Redesigning a minibinder for an MPN domain, mutant by mutant

The target is an MPN domain-containing protein from Ereboglobus luteus.

Target sequence: MRPFCAGAEVEKFWVLCLNRKNRLLKLVELSSGTATQALAGTREIFREALREGAVGIICAHNHPSGDPMPSAQDIQTTRRIREGAKVVGIDLIDHVIVGEAANDPAGAGWYSFKMAGLL

Starting minibinder: SDDDMTEEELEELLRQLEELAKKLRKKGKGKGRKGREYAILIYVIPVIRARIPARRKRRERERRRRQ

Every structure and every effect on binding described here comes from calculation, not from experiment.

The first mutant puts asparagine in place of the binder's Asp3, a loop residue close to the like-charged Asp91 of the target. It is a better predicted binder and becomes the template. Asn3 rests against target Asp91 and hydrogen bonds to the backbone of target Leu92. An amide keeps aspartate's size without its charge, which probably relieves repulsion.

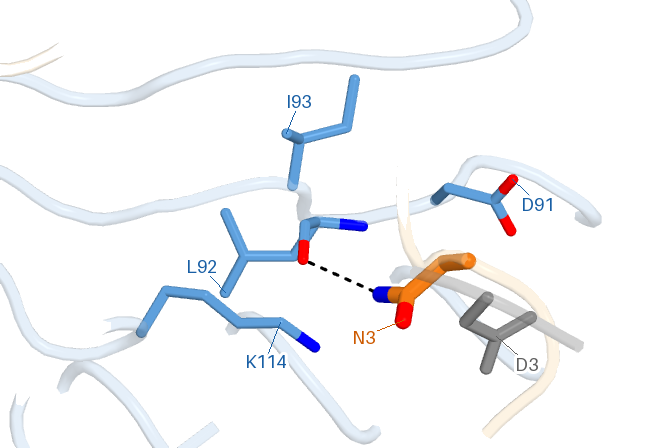
Asparagine in place of Asp3 near target Asp91 and Leu92, with the old side chain gray, the new one orange and target residues blue. The close-ups each come from a single predicted structure, whose polar contacts are dashed; some don't hold up in repeat predictions, and the text doesn't count them.

Next comes glutamine in place of Glu9, a first-helix residue that hydrogen bonds to target Asn22. Predicted binding is essentially unchanged, so the template stays. Gln9 keeps the contact without the hydrogen bond, suggesting that this bond contributes little.

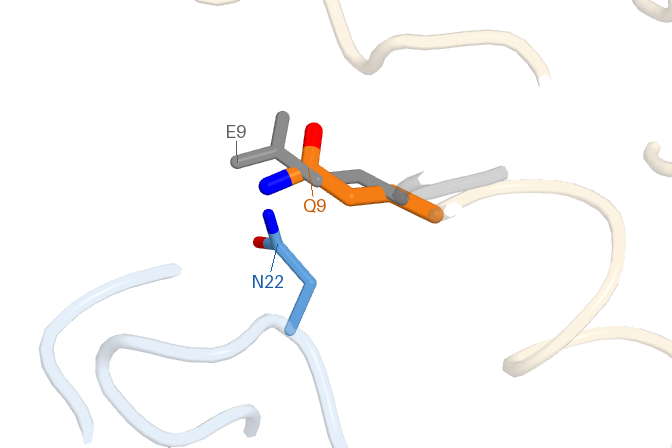
Glutamine in place of Glu9, beside target Asn22.

Histidine goes in place of Met5, which lies in the opening loop against target Asn22 and Ile93. The calculation disfavors it and cannot place the binder reliably. A rigid, polar ring may suit Ile93 less well than flexible, oily methionine.

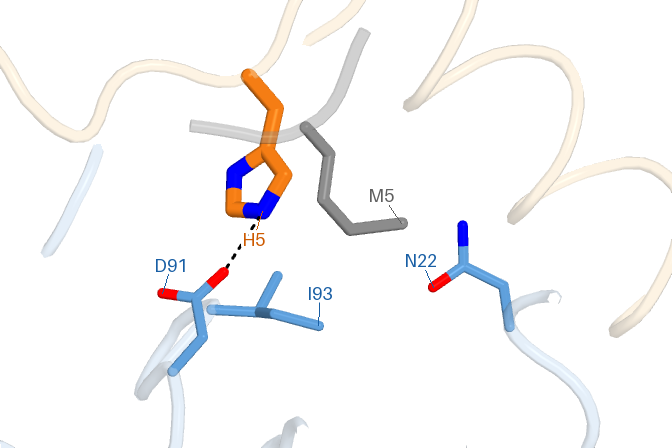
Histidine in place of Met5, near target Asn22 and Ile93.

Four substitutions arrive together in the second helix: histidine in place of Arg36, leucine for Ile40, asparagine for Ile48 and phenylalanine for Ala50. On the target, Arg36 meets Trp14 and forms a salt bridge with Glu29, Ile40 covers Trp14, Ala60 and Val98, Ile48 grazes Ile58, and Ala50 meets Trp110 and Met115. This mutant is a poorer predicted binder, with an uncertain position. Losing the salt bridge could matter, but the four effects cannot be separated.

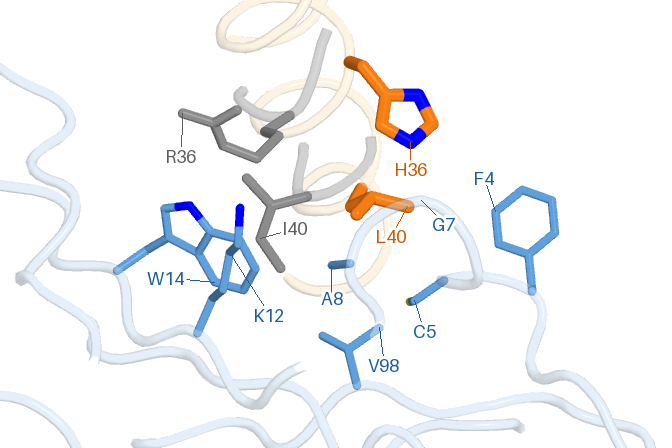
Histidine in place of Arg36 and leucine in place of Ile40, near target Lys12, Trp14 and Val98.

Another mutant pairs histidine in place of Asn3, the partner of target Asp91 and Leu92, with proline in place of Leu17, which touches target Leu16. The pair is predicted to destabilize the complex severely, and no dependable arrangement emerges. Proline could disrupt the first helix, although histidine may share the blame.

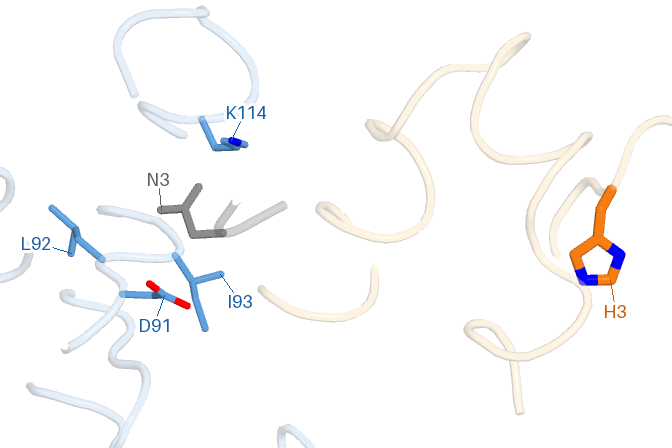
Histidine in place of Asn3, overlaid on the template's pose near target Asp91 and Leu92.

Tyrosine is tried in place of Arg33, a second-helix residue salt-bridged to target Glu29. The result is a poorer predicted binder. Tyr33 still reaches Glu29, but a neutral ring cannot replace the charge pairing, which is the likely cost. Binder Ala39 also loses touch with target Phe4.

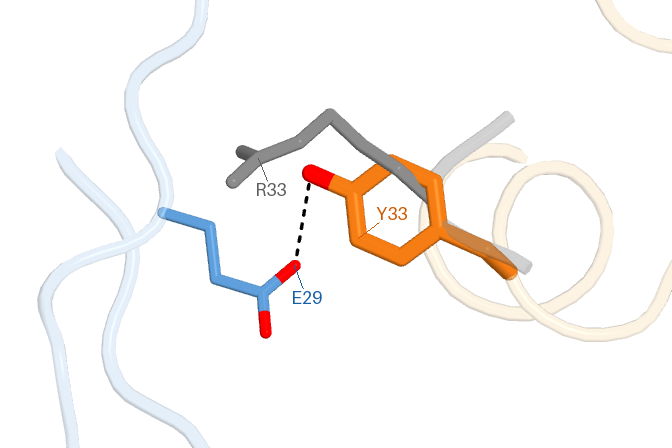
Tyrosine in place of Arg33, beside target Glu29.

Serine in place of Glu9, the partner of target Asn22, comes with tryptophan in place of Val44, which brushes target Leu16 and Ala60. The calculation strongly disfavors the combination and leaves its docking unresolved. Tryptophan may be too bulky against the target's strands, though it is not tested alone.

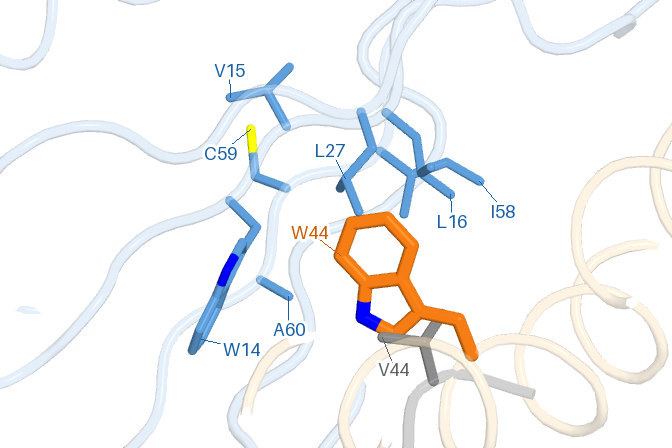
Tryptophan in place of Val44, near target Leu16, Ile58 and Ala60.

The next mutant has asparagine in place of Glu9, lysine for Glu12, lysine for Arg33 and glutamate for Arg51. Glu9 bonds to target Asn22, while the other three form salt bridges with target Arg23, Glu29 and Asp94, respectively. It is a much poorer predicted binder, with no trustworthy placement. The charge reversals at 12 and 51 would each bring like charges together, a plausible cause.

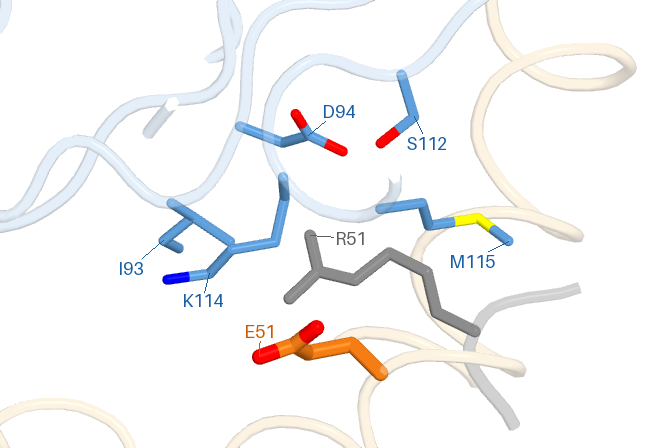
Glutamate in place of Arg51, near target Asp94, Lys114 and Met115.

Tyrosine in place of Asp4 is combined with aspartate for Glu9, aspartate for Leu20 and lysine for Arg33. The old residues, in order, pair with target Lys114, bond to Asn22, skim Leu24 and pair with Glu29. Together the changes are predicted to destabilize the complex greatly. The modelled structure is too uncertain to reveal why.

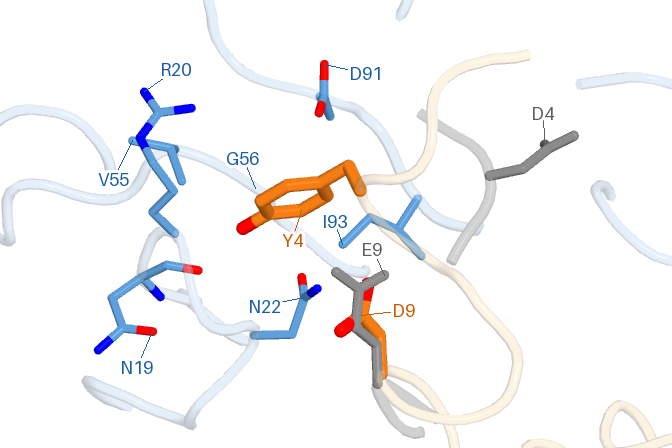
Tyrosine in place of Asp4 and aspartate in place of Glu9, overlaid on the template's pose near target Asn22, Asp91 and Ile93.

Another set puts glutamate in place of Asp4, lysine for Arg36, tyrosine for Ile40 and tryptophan for Ala50. Asp4 pairs with target Lys114, Arg36 and Ile40 flank target Trp14, and Ala50 faces target Trp110 and Met115. This set is heavily disfavored by the calculation, and its position is unclear. The charges are preserved, so crowding by the two large rings is one possible explanation.

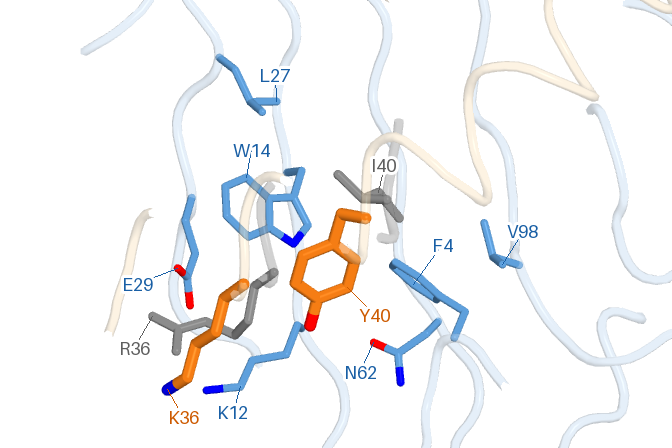
Lysine in place of Arg36 and tyrosine in place of Ile40, near target Trp14, Glu29 and Val98.

Tyrosine alone now goes in place of Arg36, which lies against target Trp14 and pairs with Glu29, close to the positive Lys12. The mutant is a far poorer predicted binder and cannot be docked with confidence. Arginine's reach and charge apparently outweigh any repulsion from Lys12.

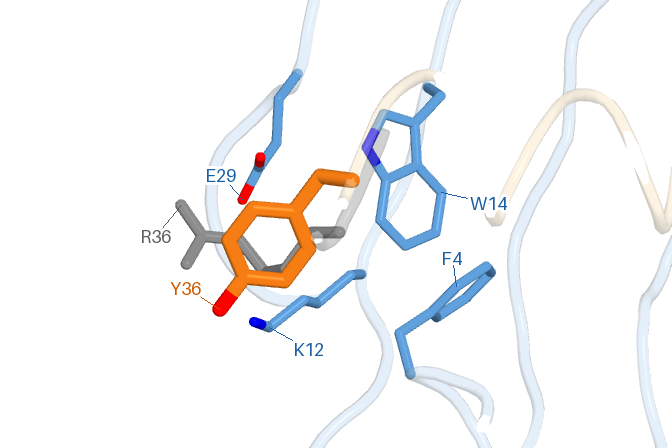
Tyrosine in place of Arg36, among target Lys12, Trp14 and Glu29.

Glutamine in place of Glu12 alters the first-helix residue that forms a salt bridge with target Arg23. The substitution is predicted to stabilize the complex, and this mutant becomes the template. Gln12 still touches Arg23, and binder Leu13 and Gln16 gain contact with target Leu24, while Asn3 loses its backbone hydrogen bond and other contacts slip. A slight reseating of the helix may be worth more than the exposed salt bridge.

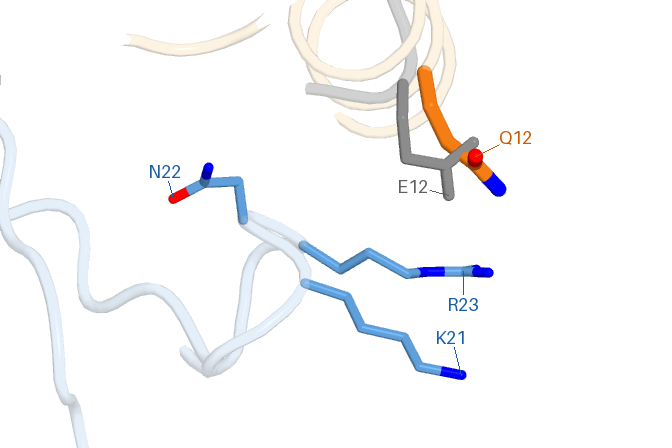
Glutamine in place of Glu12, beside target Lys21, Asn22 and Arg23.

Methionine is then tried in place of Gln16, which touches target Arg23 and Leu24 and hydrogen bonds to the Leu24 backbone. The calculation disfavors it sharply and finds no reliable docking. Methionine has similar length but no amide, so the backbone bond is probably important.

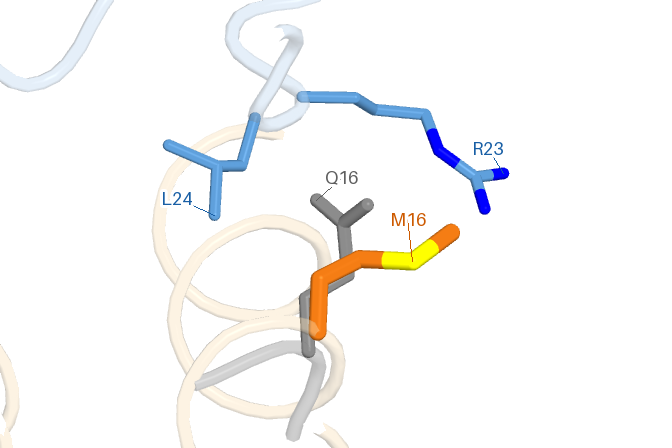
Methionine in place of Gln16, overlaid on the template's pose beside target Arg23 and Leu24.

A broader mutant has asparagine in place of Gln16, asparagine for Glu37, threonine for Tyr43 and glutamine for Ala54. Gln16 bonds to target Leu24, Glu37 touches target Leu27, Tyr43 spans target Phe4 and Val98 through Glu100, and Ala54 has no lasting contact. The calculation favors it, making it the template. Asn16 hydrogen bonds to the backbone of target Lys21 and Asn22, and Gln12 takes over from Glu9 in bonding to Asn22. Asn37 stays on Leu27, Thr43 keeps only Val98, and Gln54 remains free. The new bonds may explain the gain, but no single substitution can claim it.

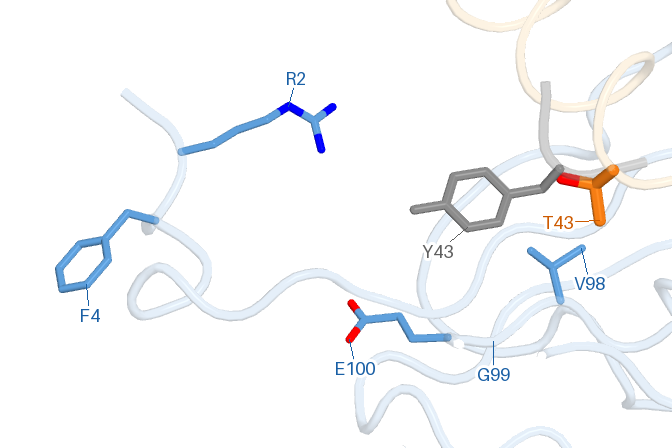
Threonine in place of Tyr43, near target Phe4, Val98 and Glu100.

Tryptophan goes in place of Asp4, which has no steady target contact in this template. It makes a much poorer predicted binder. Trp4 only grazes target Lys114, while Gln12 and Asn16 lose contacts with the target's Lys21–Asn22 loop. The ring may shift the first helix while gaining little itself.

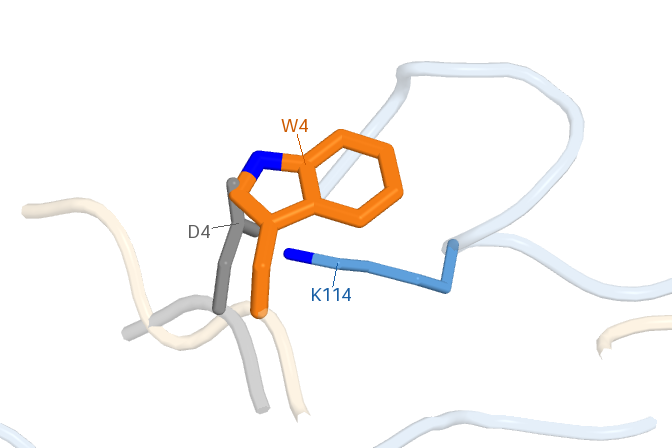
Tryptophan in place of Asp4, near target Lys114.

Alanine in place of Asn37 shortens a side chain resting on target Leu27. This is predicted to destabilize the complex. Ala37 hardly reaches Leu27, suggesting that a methyl group is too small here.

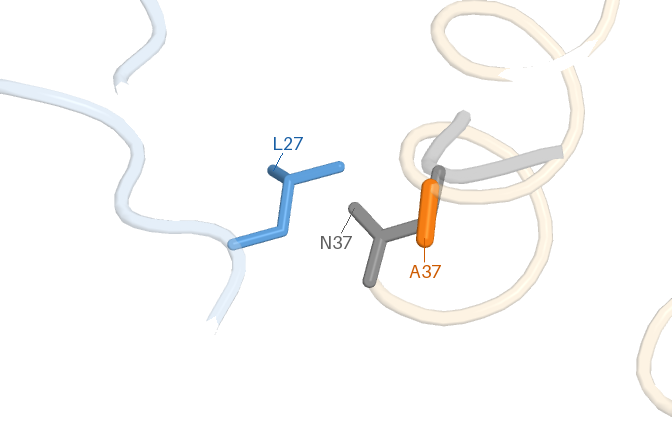
Alanine in place of Asn37, beside target Leu27.

Arginine in place of Asn16, which bonds to the backbone of target Lys21 and Asn22, accompanies proline in place of Leu17, now only brushing target Leu16. The pair is strongly disfavored by the calculation, with no clear placement. Arginine could repel target Lys21 and Arg23, and proline could bend the helix.

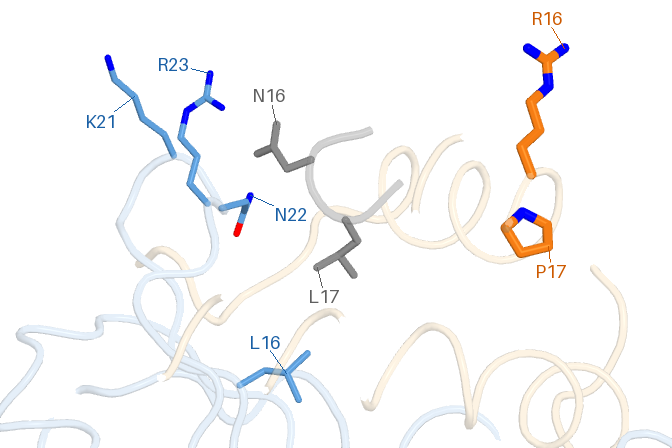
Arginine in place of Asn16 and proline in place of Leu17, overlaid on the template's pose near target Leu16, Lys21 and Arg23.

Proline in place of Leu20, which touches target Leu24, comes with methionine in place of Arg51. Arg51 pairs with target Asp94, bonds to the Ile93 backbone and lies against Met115 and the like-charged Lys114. This mutant is a better predicted binder and takes over as the template. Pro20 keeps the Leu24 contact, Met51 nestles against Asp94, Lys114 and Met115, and binder Arg36 and Ile40 regain contact with target Trp14 and Ala60, respectively. Relieving repulsion from Lys114 may offset the lost polar bonds, though proline could contribute too.

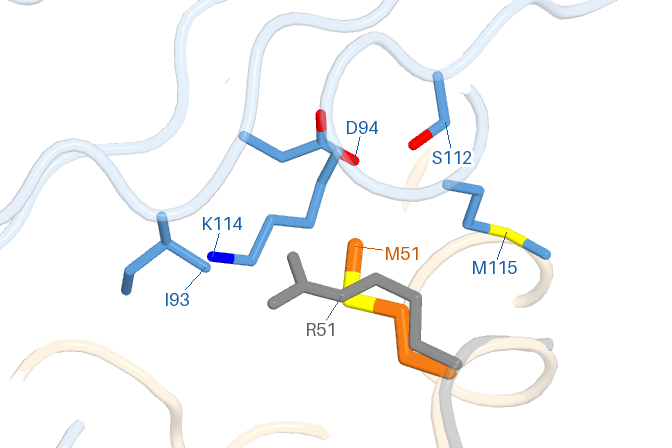
Methionine in place of Arg51, among target Asp94, Lys114 and Met115.

Glutamine in place of both Glu9 and Asn16 is combined with leucine for Asn37 and methionine for Thr43. On the target, Glu9 skims Asn22, Asn16 bonds to the loop backbone, Asn37 now hydrogen bonds to Trp14, and Thr43 touches Val98 and Trp110. The changes are predicted to destabilize the complex badly, leaving its geometry uncertain. Disturbed hydrogen bonds at 16 and 37 are possible causes.

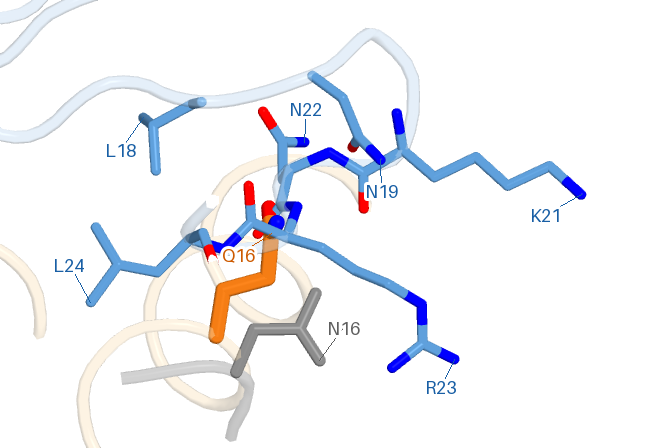
Glutamine in place of Asn16, overlaid on the template's pose near target Lys21, Asn22 and Arg23.

The best design is therefore the template carrying Asn3, Gln12, Asn16, Pro20, Asn37, Thr43, Met51 and Gln54. It is a far better predicted binder than the start, with a confidently modelled interface.

Final minibinder: SDNDMTEEELEQLLRNLEEPAKKLRKKGKGKGRKGRNYAILITVIPVIRAMIPQRRKRRERERRRRQ

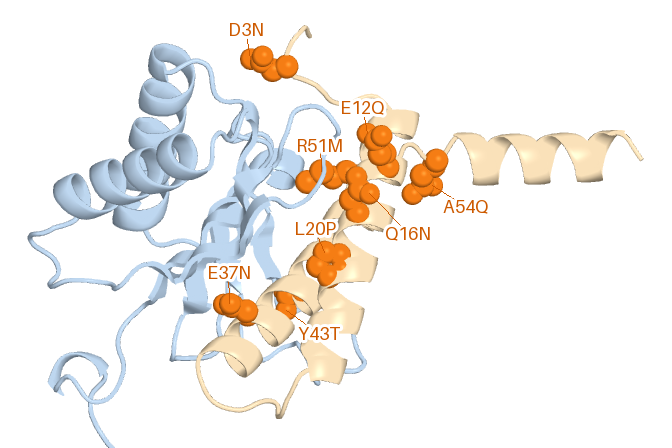
The final complex, with the target pale blue, the binder pale orange and side chains that differ from the start as orange spheres.

The predictions favor neutral amides at binder positions 12 and 16, hydrogen bonding to the target's Lys21–Asn22 loop, with nonpolar residues at 13, 17 and 20 covering target Leu18 and Leu24. In the opening loop they favor asparagine over aspartate at 3, a small acid at 4 near target Lys114, and methionine at 5 against target Ile93.

Along the second helix, they favor arginines at 33 and 36 near target Glu29, and more than a methyl group at 37, where asparagine reaches target Trp14 and Leu27. Compact side chains at 40, 43, 44, 47 and 50 cover the hydrophobic surface of target Trp14, Ile58, Ala60, Val96, Val98, Trp110 and Met115, with methionine at 51 alongside. The calculation argues against aromatic replacements at 4, 5, 33 and 36, and against methionine at 16. On the weaker evidence of combined substitutions, it also discourages proline at 17, large rings at 40, 44 and 50, and charge reversals at 12 and 51.